The target was a lysozyme from Sphingobacteriaceae, possibly a single domain of the full protein. Its site was a largely helical surface where aromatic and aliphatic side chains lay among charged ones.

Target sequence: MRPSEKAIQAIKNREKLRLVSYKLPGEKHYTIGWGHYCDRTPELDRPGARISRAQADAFLMQDVLEKTKALNSFLKVDVSQDVYDALVSTLYQYNPKNLYLRYIFERINFGATVPTIAKLISSIPSNKYNKKARKVDALLATTGKVHDIDTIKV

Starting minibinder, 74 residues: MEPLLSPEELDEEVREARAAFARLGIEVSDDEAKEAIELFDQLMNPASPFFGDPDSPQAKRLRELLNAIRKRGQ

Folding the sequences together gives this model.
Amino acid sequence: MRPSEKAIQAIKNREKLRLVSYKLPGEKHYTIGWGHYCDRTPELDRPGARISRAQADAFLMQDVLEKTKALNSFLKVDVSQDVYDALVSTLYQYNPKNLYLRYIFERINFGATVPTIAKLISSIPSNKYNKKARKVDALLATTGKVHDIDTIKV
Amino acid sequence: MEPLLSPEELDEEVREARAAFARLGIEVSDDEAKEAIELFDQLMNPASPFFGDPDSPQAKRLRELLNAIRKRGQ
Repeated sequence: MRPSEKAIQAIKNREKLRLVSYKLPGEKHYTIGWGHYCDRTPELDRPGARISRAQADAFLMQDVLEKTKALNSFLKVDVSQDVYDALVSTLYQYNPKNLYLRYIFERINFGATVPTIAKLISSIPSNKYNKKARKVDALLATTGKVHDIDTIKV
Repeated sequence: MEPLLSPEELDEEVREARAAFARLGIEVSDDEAKEAIELFDQLMNPASPFFGDPDSPQAKRLRELLNAIRKRGQ
């Protein structure tokens, strides 16, 4: 399967565009663009690195493609486009080997219903902002609507 | 501790799991499906003492059960 524009919109709404590199507290590497983590981009893994919008969009598409390849390798059952887009949006923020994400995929492969998938996404341990992000993803899975994260209550 | 699934939701999840495996030609009993789903809930509920613990007896049992079920389709 491939992500739709809904998955891309959910990611962009959440990650916001940053053209100059920044480092989140406690993280090992710099971040740039649409939340591109520079663990494998050493030329940008420094303070004051700058990219164009076109480069930011290219990193986004490359990062999304990598996450979709991982997701497609884990899923053994068919899911709706809305569930798939929600999973891509969620997986964008996580290492695909994250143990909790792996349990979500195993549960989906065991025939989880859409309401259960949404509960599982919402239950991922996260800070307040990322709890809003997971609720956006859960609502995408259940309703097919991409909510504005800035309007979400948690 | 609040469970992830109500009794009615659990029943639906069991039915859907059995249907999903039936579409693959794999028979899964009510008891097997229920055990697997309850183990998933224990491992994936933040309120559970086994939450996210890959070394727990619950995680080991779940892997054994899933492996046994999947071998039926090989």

Target F110 was surrounded by residues from all three binder helices. Target Y100, Y103, I104 and L120 formed a second hydrophobic patch, while E106, R107, T113, T116 and K119 offered polar partners. All structures and changes in binding described here were computed, not measured.

Each mutant was compared with the template, the best design up to that point, beginning with the starting sequence. Substitutions are always in the binder, and residues numbered above 74 belong to the target.

## Mutant 1

E13L, I37E, N45G and L62F were combined. E13, in helix 1, had formed a salt bridge with target R107 and hydrogen bonds with T113 and T116. I37 had rested against R107 and F110, L62 had grazed Y103, and N45 had no steady partner.

The variant showed greatly reduced predicted binding and could not be placed reliably on the target. Removing a polar anchor and putting a charge beside F110 may both have contributed.

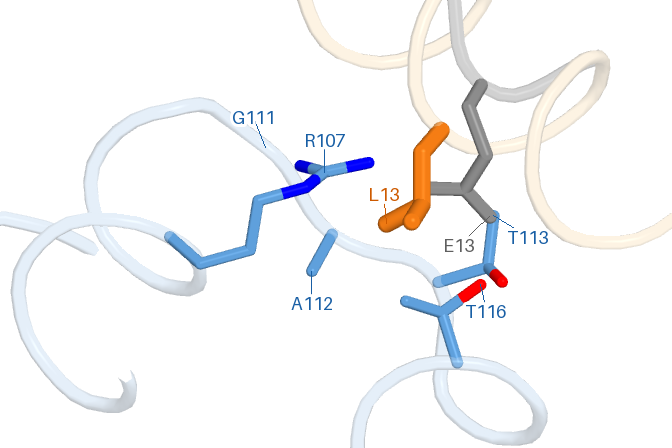
E13L laid onto the template's pose, with the old side chain gray, the new one orange and target R107, G111, A112, T113 and T116 blue. Only one of the repeated predictions is pictured each time, with dashes for its possible hydrogen bonds; the text goes by what most predictions agree on, which may be fewer bonds.

## Mutant 2

E13D shortened the side chain that bonded to target R107, T113 and T116. The modelled interaction suffered. D13 kept the salt bridge and hydrogen bonds but stopped packing against T113. Binder E16 shifted from T113 to G111 and A112, L5 reached T116, and I69 left F110. Glutamate's length therefore seemed to matter even with the charge conserved.

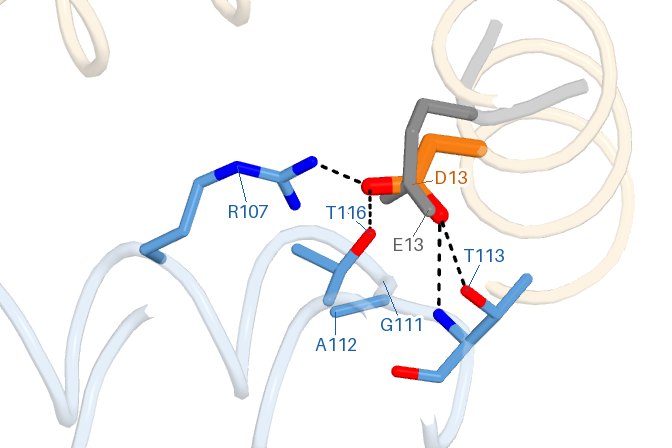
E13D with target R107, G111, A112, T113 and T116.

## Mutant 3

A17G and A20V in helix 1 accompanied I37M and L43M in helix 2. A17 and I37 had contacted target F110, I37 also R107, and L43 Y103, while A20 had skimmed G111.

With these substitutions, engagement was predicted to be severely impaired. Both methionines kept the old partners and V20 met G111, but G17 only brushed F110 and G111. A helix loosened by glycine and more flexible side chains were possible causes.

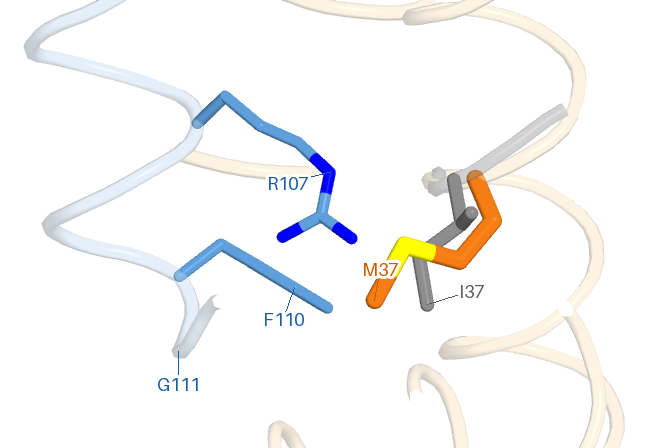
I37M with target R107, F110 and G111.

## Mutant 4

L5E changed a leucine in the N-terminal loop that had lightly touched target T116 and K119. The variant showed much weaker computed binding. E5 found no lasting partner, despite the nearby lysine. So small a change in contacts did not explain so large an effect.

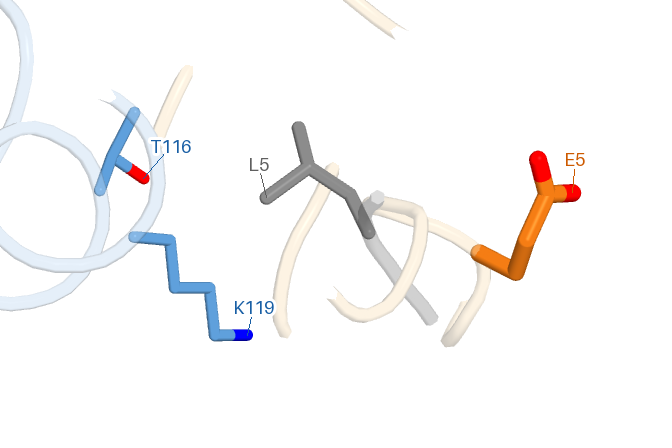
L5E with target T116 and K119.

## Mutant 5

V14I enlarged a helix 1 residue with no regular target contact. The predicted interaction was essentially unaffected, and the template kept valine. I14 also stayed clear of the target, probably explaining the tolerance.

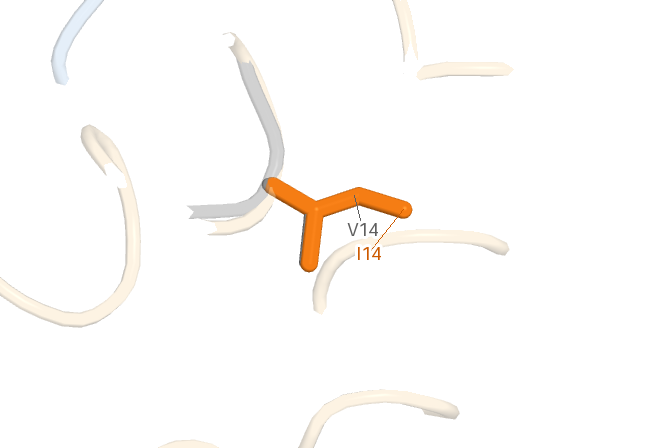
V14I, with no target residue close enough to be drawn.

## Mutant 6

E9Y replaced the helix 1 glutamate that paired with target K119. Engagement was expected to be impaired. Y9 made no steady contact, suggesting that the salt bridge had been given up with nothing in return.

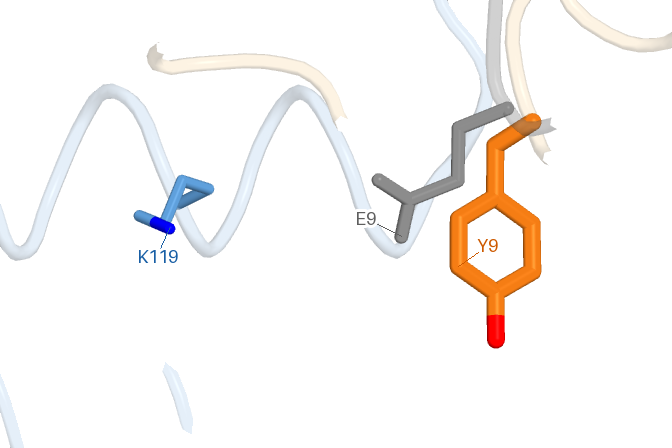
E9Y with target K119.

## Mutant 7

A33K, I37L and F40L in helix 2 came with R70K in helix 3. I37 and F40 had lain against target R107 and F110, and A33 had grazed F110. F40 had also touched E106, the salt bridge partner of R70.

The variant showed sharply reduced predicted binding, and no dependable pose emerged. Reshaping several side chains around F110 may have spoiled the fit.

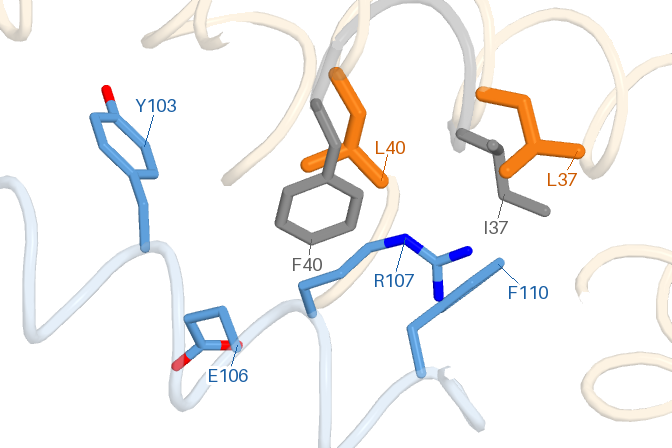
F40L and I37L laid onto the template's pose, with target Y103, E106, R107 and F110.

## Mutant 8

L5W, E12D, P46S and I69F were spread along the binder. E12 had contacted target T113, and I69 F110. In the loops, L5 had skimmed T116 and K119, and P46 S123.

The computed interaction suffered heavily, and the binder's placement was uncertain. Crowding by the new aromatic rings was plausible, though no substitution could be singled out.

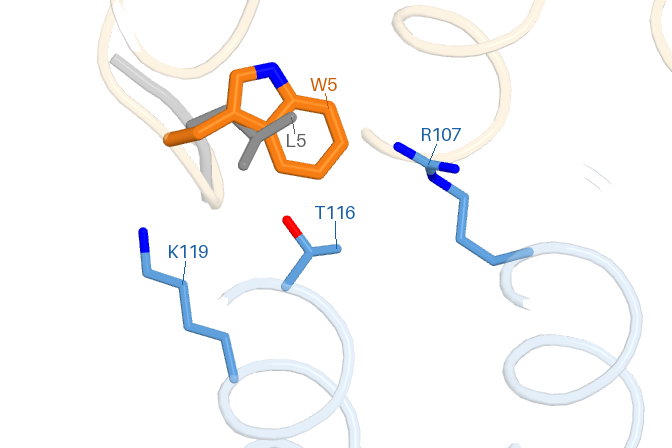
L5W with target R107, T116 and K119.

## Mutant 9

E13Q, F40L, M44Y and F51L were made together. E13 had bonded to target R107, T113 and T116, and F40 had covered E106, R107 and F110. M44, in helix 2, had sat among Y100, Y103, I104 and L120, and loop residue F51 against Y100 and P125.

Engagement was predicted to be greatly impaired. The pose shifted: Y44 lay against L99, R102, Y103 and E106, L51 met L99, and L40 retained only E106. Neutral Q13 hydrogen-bonded to R107 in place of the salt bridge. Several anchors had apparently been disturbed at once.

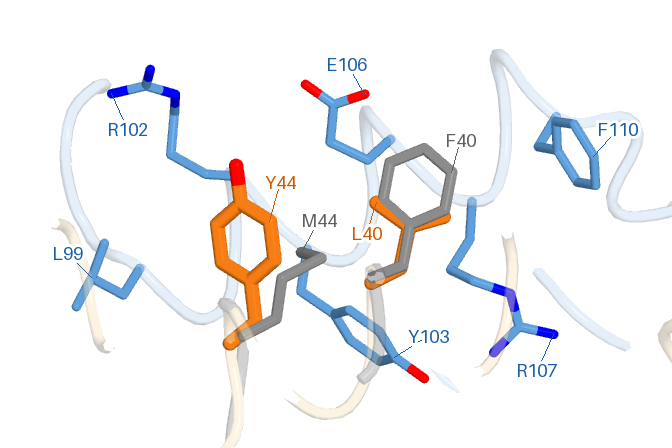
M44Y and F40L, the old binder laid onto the new pose, with target L99, R102, Y103, E106, R107 and F110.

## Mutant 10

This mutant carried E9V, E16F, M44Y and A59Y. E9 had paired with target K119, E16 had touched T113, M44 had occupied the second hydrophobic patch, and A59 had brushed Y103.

The variant showed reduced binding in the prediction. F16 spread over G111, A112 and T113, Y59 met Y103, and binder R63 paired with E106. However, V9 lost K119 and Y44 kept only Y103, losses that probably outweighed the additions.

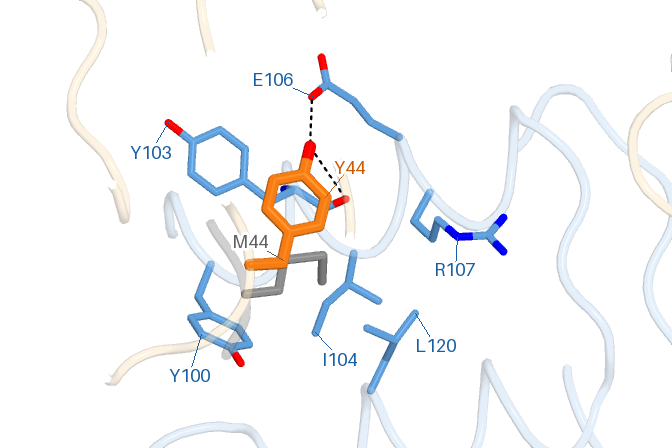
M44Y with target Y100, Y103, I104, E106, R107 and L120.

## Mutant 11

L5F joined A33F, A36R and I37L in helix 2. A36 and I37 had bordered target F110, A33 more loosely, and L5 had grazed T116 and K119.

The modelled interaction suffered badly, with no trustworthy pose. Large side chains in place of the alanines may have left too little room for F110.

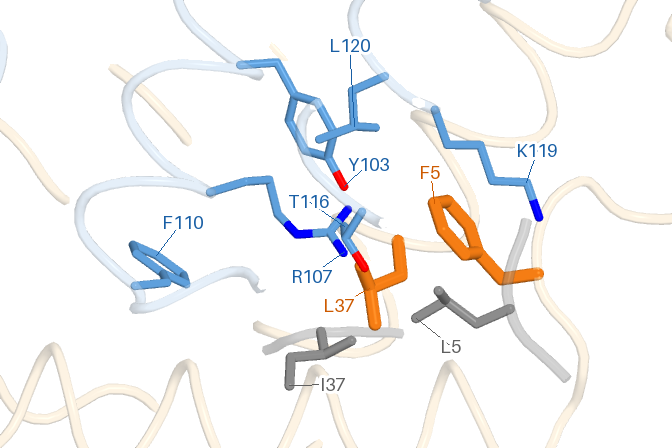
L5F and I37L with target Y103, R107, F110, T116, K119 and L120.

## Mutant 12

L66F changed a helix 3 leucine that lay against target F110. Engagement was expected to be strongly impaired. F66 still met F110, but binder I69 no longer did, suggesting that the rigid ring disrupted a closely fitted pocket.

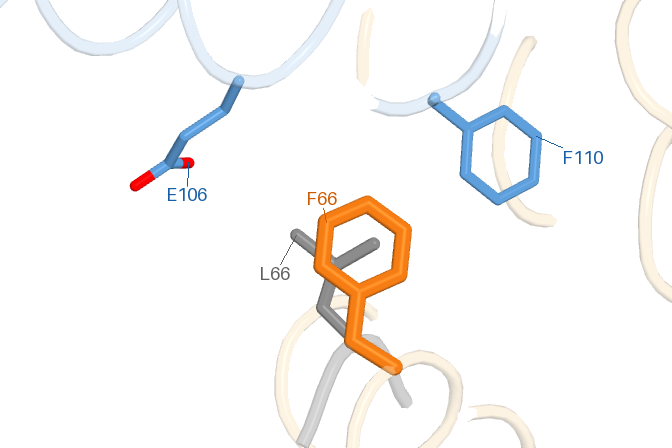
L66F with target E106 and F110.

## Mutant 13

E16A trimmed a helix 1 glutamate that had rested on target T113. The variant showed improved predicted binding and became the template. A16 only skimmed G111 and T113, so new contacts did not account for the gain. Alanine may have stabilized the helix or eased repulsion near binder E12 and E13.

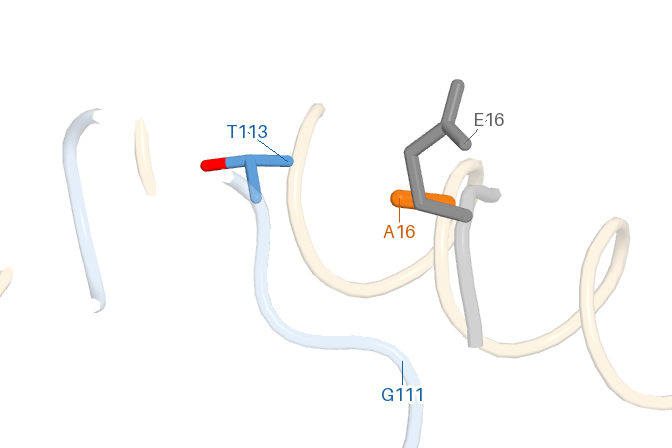
E16A with target G111 and T113.

## Mutant 14

M1Y, A20H, M44L and F51I were introduced. M1 had no steady partner, A20 had brushed target G111, M44 had filled the second hydrophobic patch, and F51 had contacted Y100 and P125.

The computed interaction benefited, and all four joined E16A in the template. H20 packed against V77 and G111 and hydrogen-bonded to the N109 backbone. L44 and I51 kept their predecessors' contacts, Y1 stayed unengaged, and binder P46 settled against S123. Histidine's added reach was a plausible cause, but it was not tested alone.

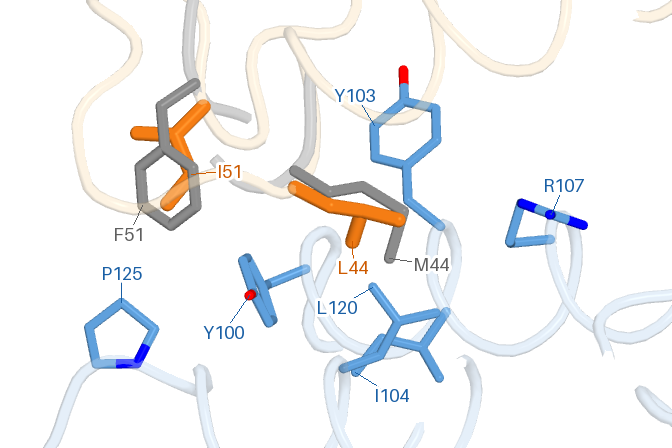
M44L and F51I with target Y100, Y103, I104, R107, L120 and P125.

## Mutant 15

A16G, F21M, A33D and D53N were combined. F21, in helix 1, had pressed against target F110. The others had made only glancing contact: A16 with G111 and T113, A33 with F110, and D53 with Y103.

Engagement was predicted to be severely impaired. Contacts changed too little to explain this, as M21 still met F110 and binder H20 now did too. Glycine may have weakened helix 1, or aspartate may have been poorly suited beside F110.

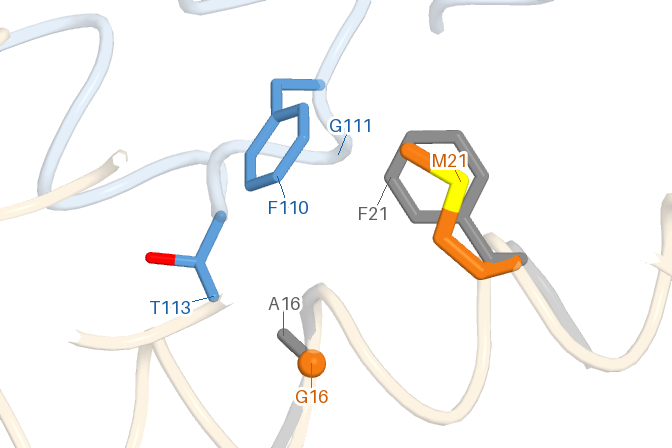
F21M and A16G with target F110, G111 and T113.

## Mutant 16

L44V shortened the residue that contacted target Y100, Y103, I104 and L120 and made a backbone hydrogen bond to Y100. The variant showed about the same predicted binding, and the template kept leucine. V44 lost Y100 but retained the other partners, while binder L4 gained S123. Contact with Y100 from this position appeared dispensable.

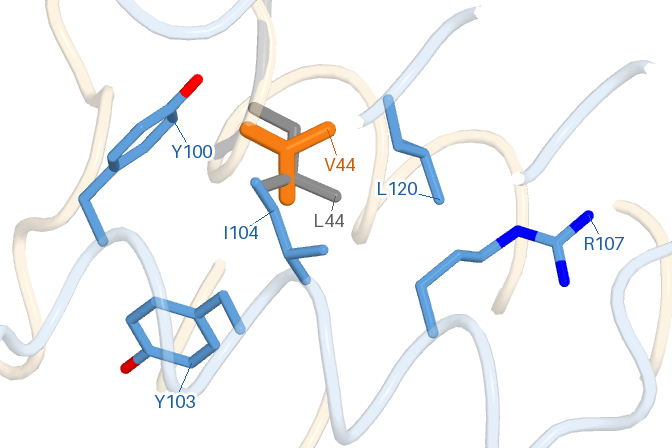
L44V with target Y100, Y103, I104, R107 and L120.

## Mutant 17

This mutant carried H20Q, F21V, D53S and L66V. H20 had contacted target V77, G111 and the N109 backbone, F21 and L66 had flanked F110, and D53 had grazed Y103.

The modelled interaction suffered. Q20 touched V77, F110 and G111 without the hydrogen bond, V21 hardly reached F110, and V66 lost it. A looser pocket and the missing bond were likely contributors.

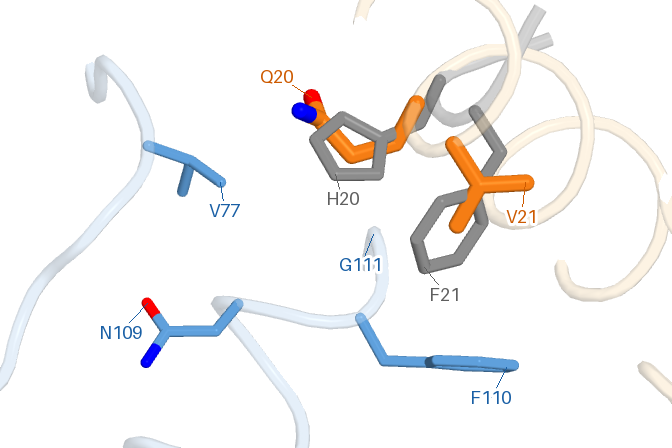
H20Q and F21V with target V77, N109, F110 and G111.

## Mutant 18

H20L, A33K, I37A and G52L were made together. H20 had bonded to target N109 and I37 had contacted R107 and F110. A33 had skimmed F110, and loop residue G52 L99 and Y103.

Engagement was expected to be greatly impaired. L20 met V77 and F110 but lacked the hydrogen bond, and A37 fell out of contact. L52 reached L99, Y100 and Y103, yet binder I51 lost P125 and P54 lost L99. The new packing apparently could not make up for these losses.

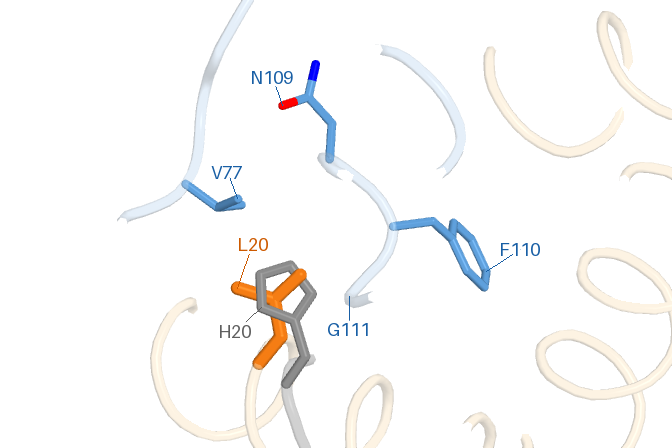
H20L with target V77, N109, F110 and G111.

## Mutant 19

E9R, A17S, A36M and P54L were introduced. E9 had paired with target K119, both alanines had bordered F110, and loop residue P54 had touched L99.

The variant showed reduced computed binding. R9 hydrogen-bonded to T113 and T116, but the salt bridge and binder L4's backbone bond to K119 disappeared. L54 added Y103 and M36 retained F110, while S17 only brushed the target and I37 lost R107 and F110. Charge reversal and crowding around F110 could both have contributed.

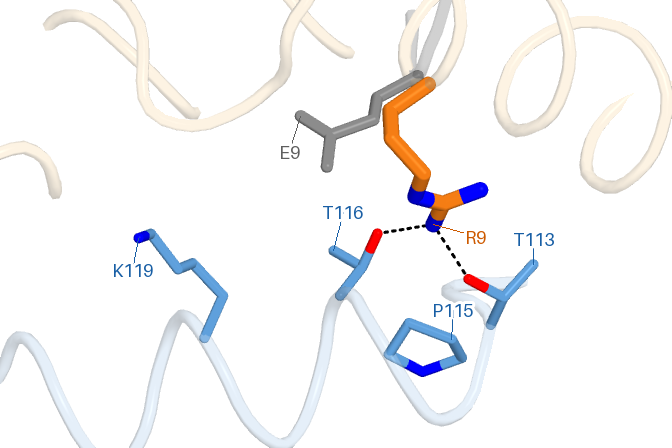
E9R with target T113, P115, T116 and K119.

## Overall best design

Mutant 14 was the best design by prediction, differing from the start by M1Y, E16A, A20H, M44L and F51I.

Final sequence: YEPLLSPEELDEEVRAARAHFARLGIEVSDDEAKEAIELFDQLLNPASPFIGDPDSPQAKRLRELLNAIRKRGQ

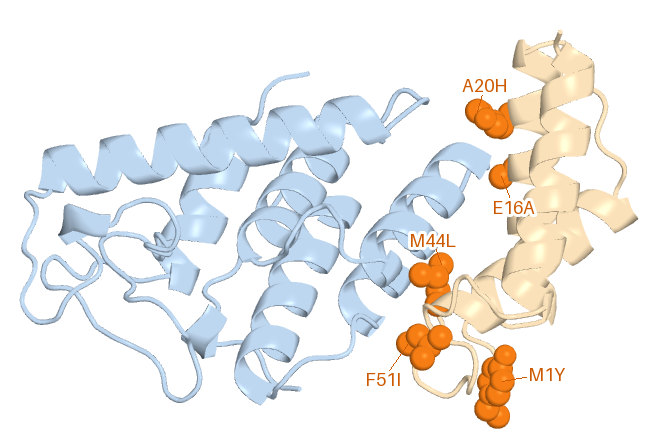
The whole final complex, with the target pale blue, the binder pale orange and side chains that differ from the start as orange spheres.

## What the predictions favored

The predictions favored a snug hydrophobic pocket around target F110, built from small A17 and A36, aromatic F21 and F40, and aliphatic I37, L66 and I69. Every mutant that altered these residues fared worse, although only position 66 was tested alone. On the second patch, methionine, leucine or valine suited binder position 44, supported by L43 and a hydrophobic residue at 51. Both mutants with tyrosine at 44 lost its contacts with I104 and L120.

Along helix 1, the preferred residues were glutamate at 9 for target K119, glutamate over aspartate at 13 for R107, T113 and T116, and alanine over glutamate at 16. Histidine at 20, reaching the N109 backbone, probably helped. The predictions argued against glutamate at 5, phenylalanine at 66 and giving up the helix 1 salt bridges. Less certainly, because they appeared only in combinations, helical glycines and new charges beside target F110 were also best avoided.